The binder covers a surface of strands, neighbouring loops and a short helical stretch on a LytTR family transcriptional regulator DNA-binding domain-containing protein from Paenibacillus polymyxa. It is a nanobody, numbered sequentially along its chain rather than by an antibody convention. All structures here are computed, and every effect comes from comparing predicted interfaces, not from measurement.

Target sequence: MIEDDHEIFGTEVVEIGELARVGFFKVSDIFFVDIFKPKKNYEVPRFHTKQGIFTVTLTLSDVKEGLPSLTALDGGRLINLKNVDFIEETPYGPIVHFLDTDYTTQMAQRKLKYFRHLVKKEPKIRRNFKEI

Starting nanobody: QVQLVESGGGSAQPGGSLRLSCAVSGSISSNMLVGWFRQAPGKQRELVARINTFIGGINYADSVKGRFTISRDNGWNTVYLQSNSLKPEDSAVYYCNVLLQRPRDFRAVDYWGQGTQVTVSS

Here is the predicted structure of the unmutated complex.
């Protein structure tokens, strides 16, 4: 079983052919995983983490099976609920915000019902009627 | 299983060049790390150069930057290390390496070749 302090190696996401570092991140560092597809028929999981953005040598299916603590939002996106700050409703669909970062990811509207306790409503501008 | 066979080692004089080759076969991934490590007597094995087969990202040890170049053929059947401006300090056994992650638990799995000796005379 993979624990939150388990380290995963990855390759920094850069332009193809550029220098990139190999780094490590813990499972607890993960904000979300999506699909990186720089070319047709070329796709890998992309991990957005506190340590940066990395690819791994595995498929998204492998990631789902090996990291069951991540929650699927759709066929191409997994989130770490422990790092979610709130969900913002927008005209273009819900957006997931994460703790201590400006990273965001979209989620399917149909999934929102399972996460309504995380939805943050913007404060309405208060208009106090004064007696006129 | 991944099999790795190094070749191209030998003796060189200071300032000389050698090209190391690594034949890669077996169950490999389109997204893996392939590279070269070296180990001198009494020292720990150290990274020399590594490339990611999917994104093409390269990492060199500071000690070889500008002198060594990692490359490959189109099919990733052979990975090369062009070793120029050789120094006595480059003398070591050079190992080809493939690094993959095991699907179920993300454990790193290293595959190593048998090694090829590089000797730079003083």
């Amino acid at each position: 079983m993979i624990e939150d302090d388990h380290e995963i190696f990855g390759t920094e996401v850069v332009e193809i052919g550029e220098l990139a570092r190999v780094g490590f991140f813990k499972v607890s560092d993960i904000f979300f995983v999506d699909i990186f597809k720089p070319k047709k028929n070329y796709e890998v999981p992309r991990f957005h983490t506190k340590q940066g953005i990395f690819t791994v040598t595995l498929t998204l299916s492998d990631v789902k099976e090996g990291l069951p603590s991540l929650t699927a939002l759709d066929g191409g996106r997994l989130i770490n609920l422990k790092n979610v700050d709130f969900i913002e409703e927008t005209p273009y669909g819900p957006i997931v915000h994460f703790l201590d970062t400006d990273y965001t990811t979209q989620m399917a509207q149909r999934k929102l019902k399972y996460f309504r306790h995380l939805v943050k409503k913007e404060p309405k501008i208060r208009r106090n009627f004064k007696e006129i | 299983q991944v099999q790795l066979v190094e070749s191209g080692g030998g003796s060189a004089q200071p300032g000389g060049s050698l090209r190391l080759s690594c034949a890669v076969s077996g169950s490999i991934s389109s997204n893996m790390l392939v590279g070269w490590f070296r180990q001198a007597p009494g020292k720990q094995r150290e990274l020399v150069a590594r490339i990611n087969t999917f994104i093409g990202g390269i990492n060199y040890a500071d000690s070889v930057k500008g002198r060594f170049t990692i490359s490959r053929d189109n099919g990733w059947n052979t990975v090369y290390l062009q070793s120029n401006s050789l120094k006595p300090e480059d003398s070591a056994v050079y190992y080809c390496n493939v690094l993959l992650q095991r699907p179920r638990d993300f454990r790193a799995v290293d595959y190593w070749g048998q090694g090829t000796q590089v000797t730079v005379s003083s």

Each trial makes a change to the nanobody and is compared with the baseline, the best design up to that point.

What does R50K, in CDR2, do to the starting design? Predicted binding is about the same, so the baseline stays. Arginine only grazes the target's V22, whereas lysine rests against it, but the binder's I55 loses touch with the target's T11. The gain and the loss may offset each other.

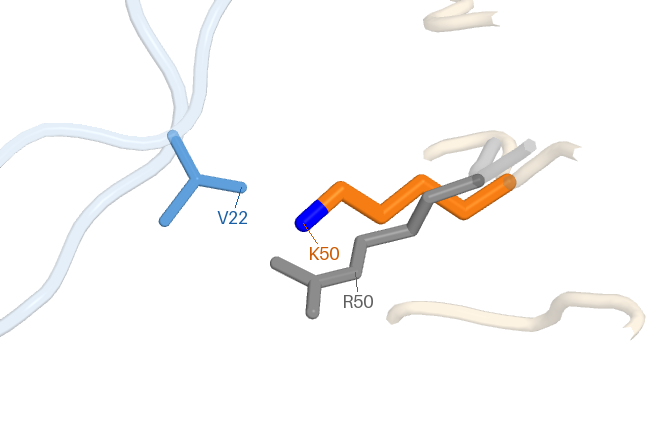
R50K beside the target's V22, with the old side chain in gray, the new one in orange and target residues in blue. Throughout, dashed lines are the polar contacts of just the one model drawn; the text goes by what most predictions agree on, which may be fewer bonds.

How does the design respond when D110N removes a negative charge from CDR3? The predicted effect is positive, and N110 joins the baseline. Neither aspartate nor asparagine has a lasting contact with the target here, so the contacts do not explain the gain.

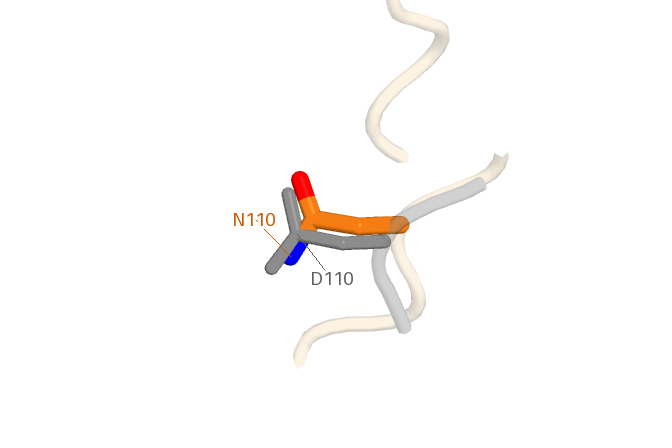
D110N, with no target residue near enough to be drawn.

What follows from A108L, a larger hydrophobic side chain in CDR3? The modelled interaction gets stronger, and the change is kept. Alanine touches only the target's F9, while leucine reaches E7 as well, probably covering more of this strand. The binder's N31 also gains contact with F9 and a hydrogen bond to the target's T57, although the binder's F54 leaves the target's V44.

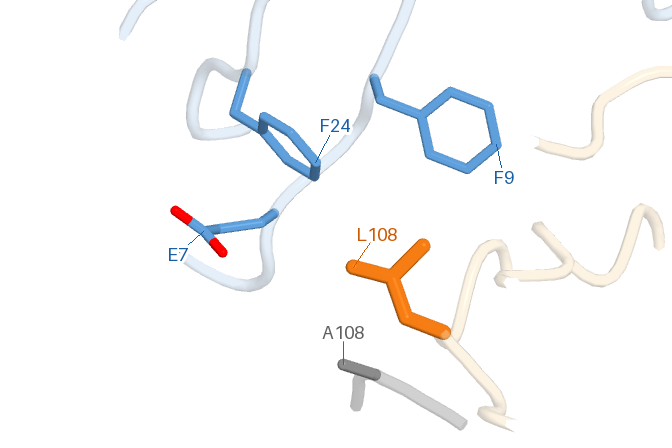
A108L with the target's E7, F9 and F24.

How does N31T, in CDR1, fare? Computed binding goes down sharply, and the change is dropped. Asparagine lies against the target's F9, T57 and L58, hydrogen bonding to the backbone of F9 and T57 and to the T57 side chain. With threonine, no reliable binding position emerges. Its short, branched side chain may be unable to reach the same partners.

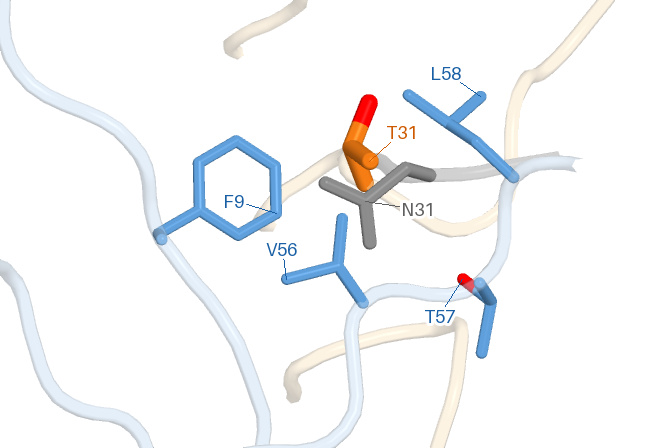
N31T with the target's F9, V56, T57 and L58.

And N31H, at the same position? The predicted effect is neutral, and asparagine stays. Histidine preserves the hydrogen bonds to the target's F9 and T57 and adds contact with V56. Like asparagine, it carries polar atoms farther from the backbone than threonine does, which suggests that reach matters here.

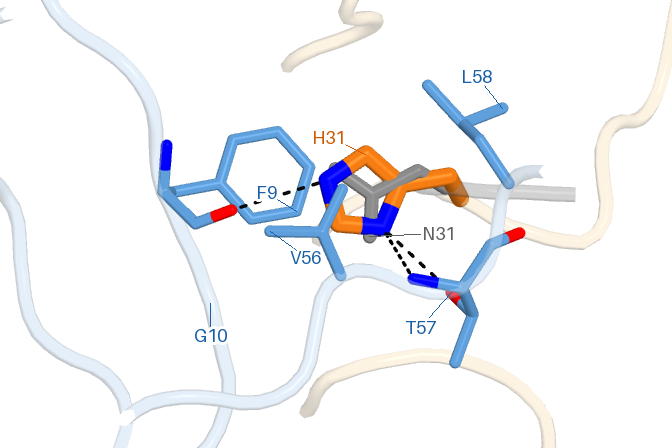
N31H with the target's F9, G10, V56, T57 and L58.

What comes of R107K, which exchanges positive side chains in CDR3? Computed binding holds level, leaving the baseline as it is. Arginine has no persistent target contact and lysine merely brushes the target's H6, so neither appears to contribute much.

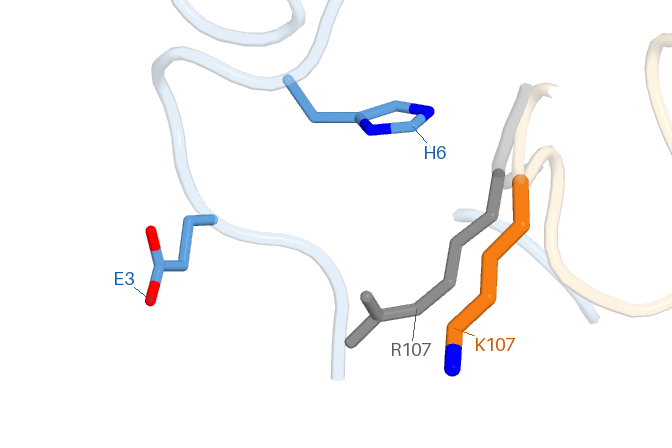
R107K near the target's E3 and H6.

What happens when L108D puts an acid in CDR3? The variant is a far poorer predicted binder, and leucine is retained. Leucine's contacts with the target's E7 and F9 give way to a complex that cannot be placed with confidence. A carboxylate beside an aromatic ring and another acid is probably unfavorable, whereas nonpolar alanine and leucine are both accommodated.

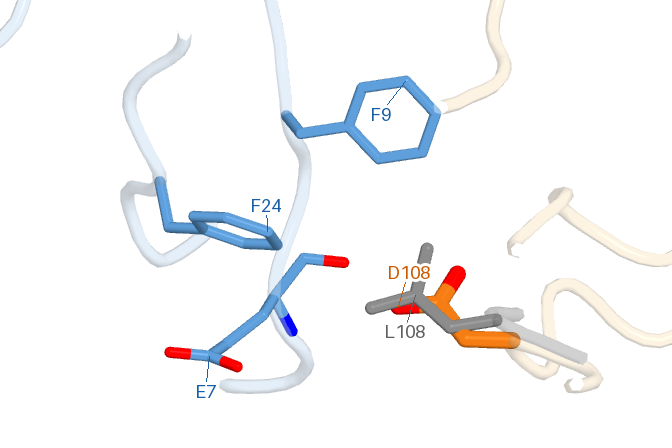
L108D with the target's E7, F9 and F24.

What is the effect of F54A, which removes a ring from CDR2? Predicted binding is weaker, so F54 remains. Phenylalanine leans on the target's T57; with alanine, the binder shifts and this position meets the target's Y42 instead. The binder's S30 loses its hydrogen bonds to T57, and its N31 leaves the target's F9. The ring may help hold CDR1 in place, a role that new contacts with Y42 apparently do not replace.

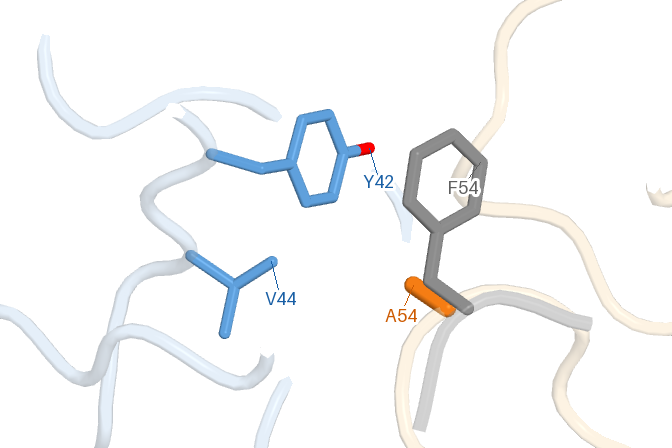
F54A with the target's Y42 and V44.

How does L33Y, in CDR1, compare with the baseline? The modelled interaction gets much weaker, and the change is discarded. Leucine nestles against the target's hydrophobic F9, V22 and F24. Tyrosine keeps F9 but trades the others for T11 and T57, hydrogen bonding to T11, as the binder moves and its S30 loses its bonds to T57. The ring is probably too bulky for leucine's space.

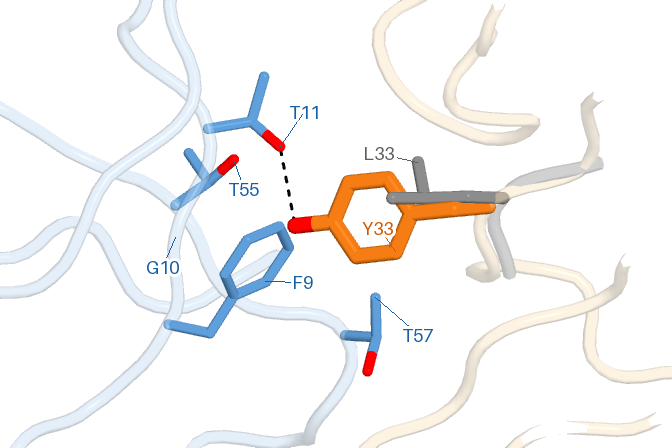
L33Y with the target's F9, G10, T11, T55 and T57.

Where does L33N, a polar replacement, leave the design? Predicted binding is essentially unchanged, and leucine stays. Asparagine still touches the target's F9 and V22 but not F24. Elsewhere, the binder's R50 gains contact with V22 and its N52 loses a hydrogen bond to the target's T11. Asparagine resembles leucine in size and shape, so fit may count for more here than hydrophobicity.

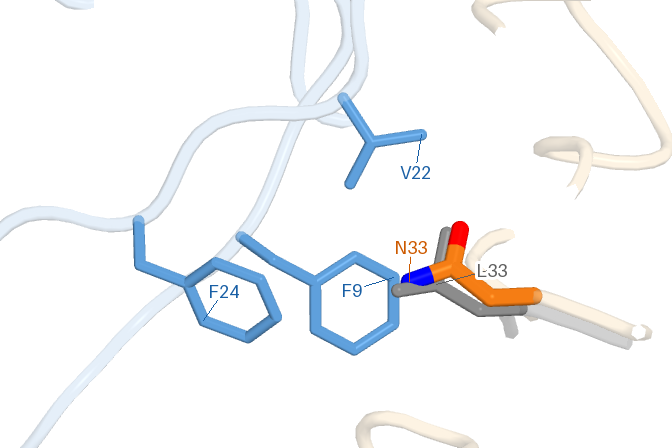
L33N with the target's F9, V22 and F24.

What about L33F? The predicted effect is strongly negative, and the baseline stands. Where leucine fits against the target's F9, V22 and F24, phenylalanine yields no trustworthy arrangement of the complex. Since both aromatic replacements fare badly, bulk is a likelier cause than tyrosine's hydroxyl.

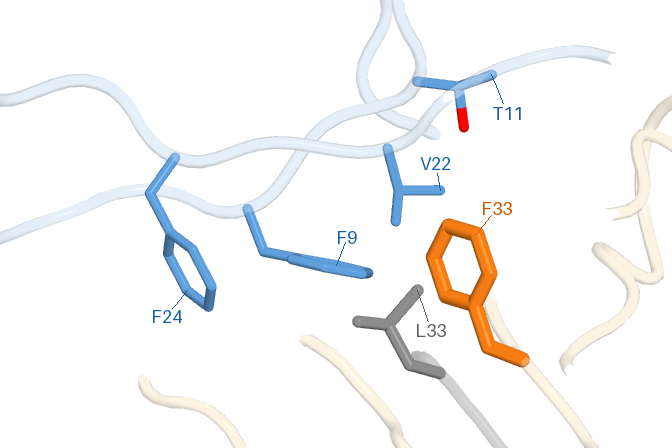
L33F with the target's F9, T11, V22 and F24.

What results from F106H, an exchange of rings in CDR3? Computed binding falls steeply, so phenylalanine is kept. It sits in a largely nonpolar pocket formed by the target's I8, F47, L58, V63, G66 and L67, with H6 and D62 alongside. The histidine variant has no dependable binding position, plausibly because a smaller, polar ring is a poor match for that pocket.

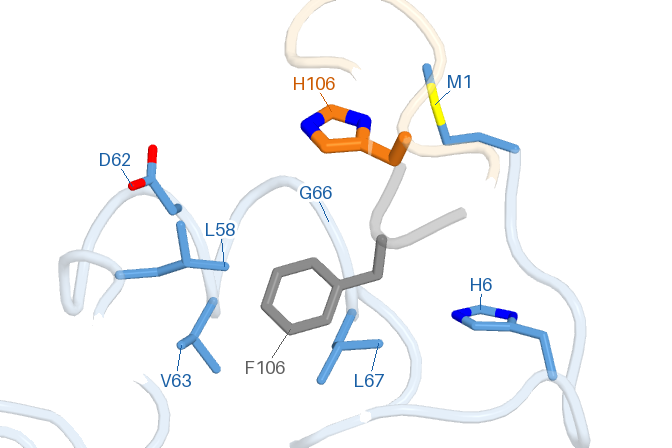
F106H with the target's M1, H6, L58, D62, V63, G66 and L67.

How does N52H, in CDR2, affect the interface? This variant is a better predicted binder and becomes the baseline. Asparagine offers only a hydrogen bond to the target's T11. Histidine bonds to T11's side chain and backbone and to the target's T57, while lying against F9 and G10. A ring that both fills space and hydrogen bonds seems well suited to bridging these threonines. The binder's I55 also gains contact with the target's T55, and its G57 backbone bonds to T11.

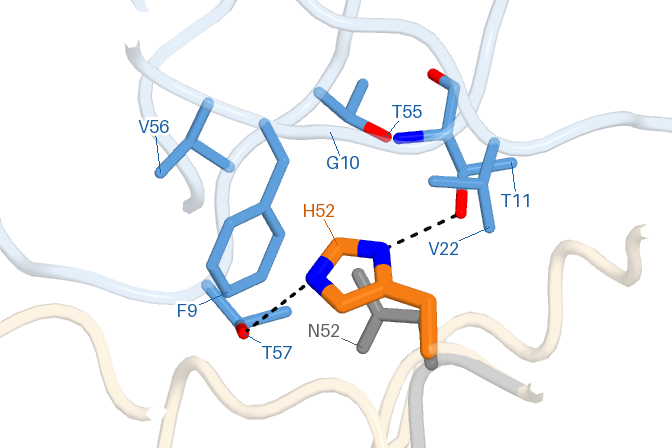
N52H with the target's F9, G10, T11, V22, T55, V56 and T57.

What does L99P do in CDR3? Predicted binding is much weaker, and leucine remains. Leucine touches the target's F9 and F24, but proline reaches only F9. The binder shifts, and its N31 loses contact with F9 and its hydrogen bonds to the target's T57. Proline's short reach may be responsible, as may its rigid backbone, which cannot donate a hydrogen bond.

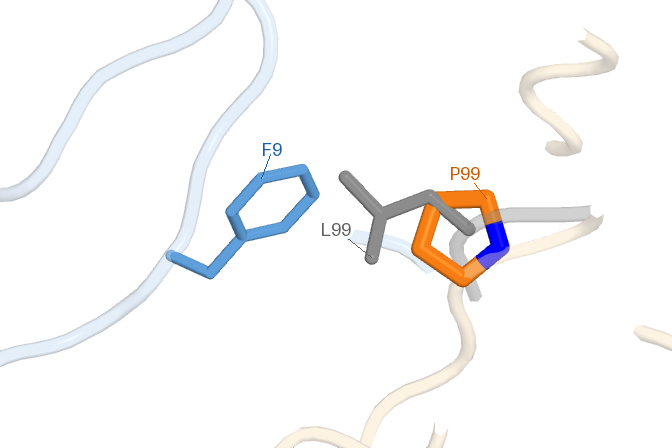
L99P beside the target's F9.

How does the complex take I58T, in CDR2? The predicted effect is large and negative, so the change is not adopted. Isoleucine's backbone pairs with that of the target's A20; threonine keeps this bond and adds one to the E18 backbone. However, the binder moves, and its N31 again loses the target's F9 and T57 interactions described above. The local contacts do not explain the shift, but an added hydrogen bond evidently need not improve the whole interface.

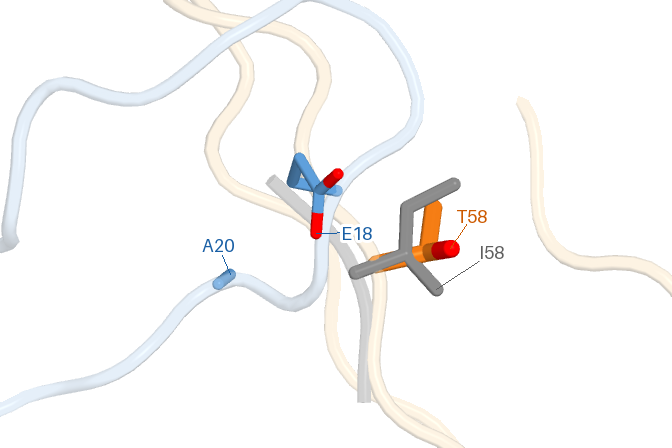
I58T with the target's E18 and A20.

What changes when G57A adds a methyl group to CDR2? Computed binding stays about level, and glycine is retained. Glycine's backbone hydrogen bond to the target's T11 is replaced by contact between alanine and the target's R21. The binder's H52 loses its bonds to T11, while its P103 gains contact with the target's L58. These losses without a net cost suggest that the T11 bonds are not essential.

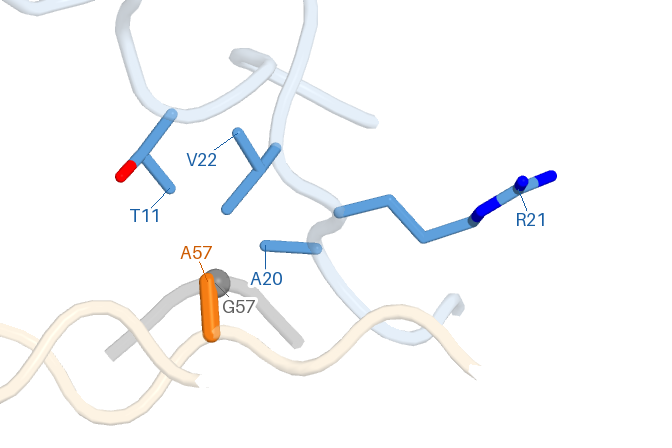
G57A with the target's T11, A20, R21 and V22.

What does I58H do in CDR2? It is an equally good predicted binder, give or take, and the baseline is unchanged. Histidine keeps isoleucine's backbone pairing with the target's A20, extends it to V22 and touches L19. The position thus tolerates a polar side chain, so polarity alone is unlikely to explain the threonine result.

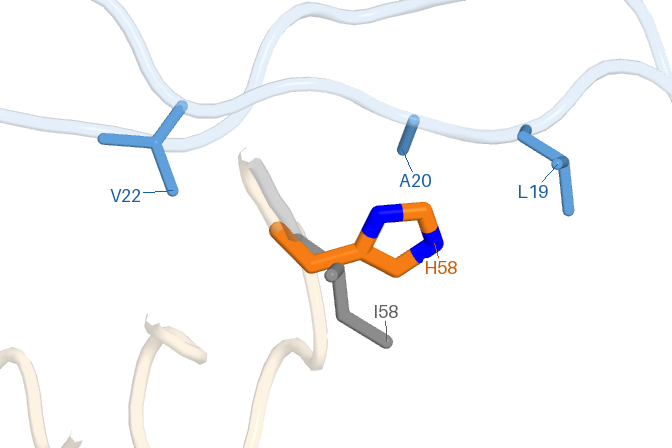
I58H with the target's L19, A20 and V22.

The best design overall carries N52H+A108L+D110N. Its predicted binding is much stronger than that of the starting nanobody, and its interface is modelled with confidence.

Final nanobody: QVQLVESGGGSAQPGGSLRLSCAVSGSISSNMLVGWFRQAPGKQRELVARIHTFIGGINYADSVKGRFTISRDNGWNTVYLQSNSLKPEDSAVYYCNVLLQRPRDFRLVNYWGQGTQVTVSS

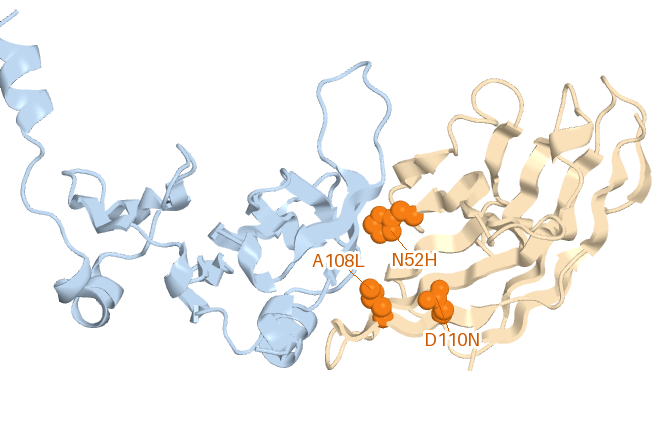
The final complex, with the target in pale blue, the binder in pale orange and the side chains that differ from the start as orange spheres.

The predictions favor a binder that surrounds the target's F9, using leucines at binder positions 33, 99 and 108, and fills the pocket by the target's I8, L58, V63 and L67 with phenylalanine at 106. Around the target's T57 and T11, they favor polar side chains with enough reach: asparagine or histidine at 31 and histidine at 52, supported by phenylalanine at 54. Asparagine is preferred to aspartate at 110, for reasons the contacts do not reveal. The choices to avoid are aromatic rings at 33, threonine at 31 or 58, alanine at 54, proline at 99, histidine at 106 and aspartate at 108.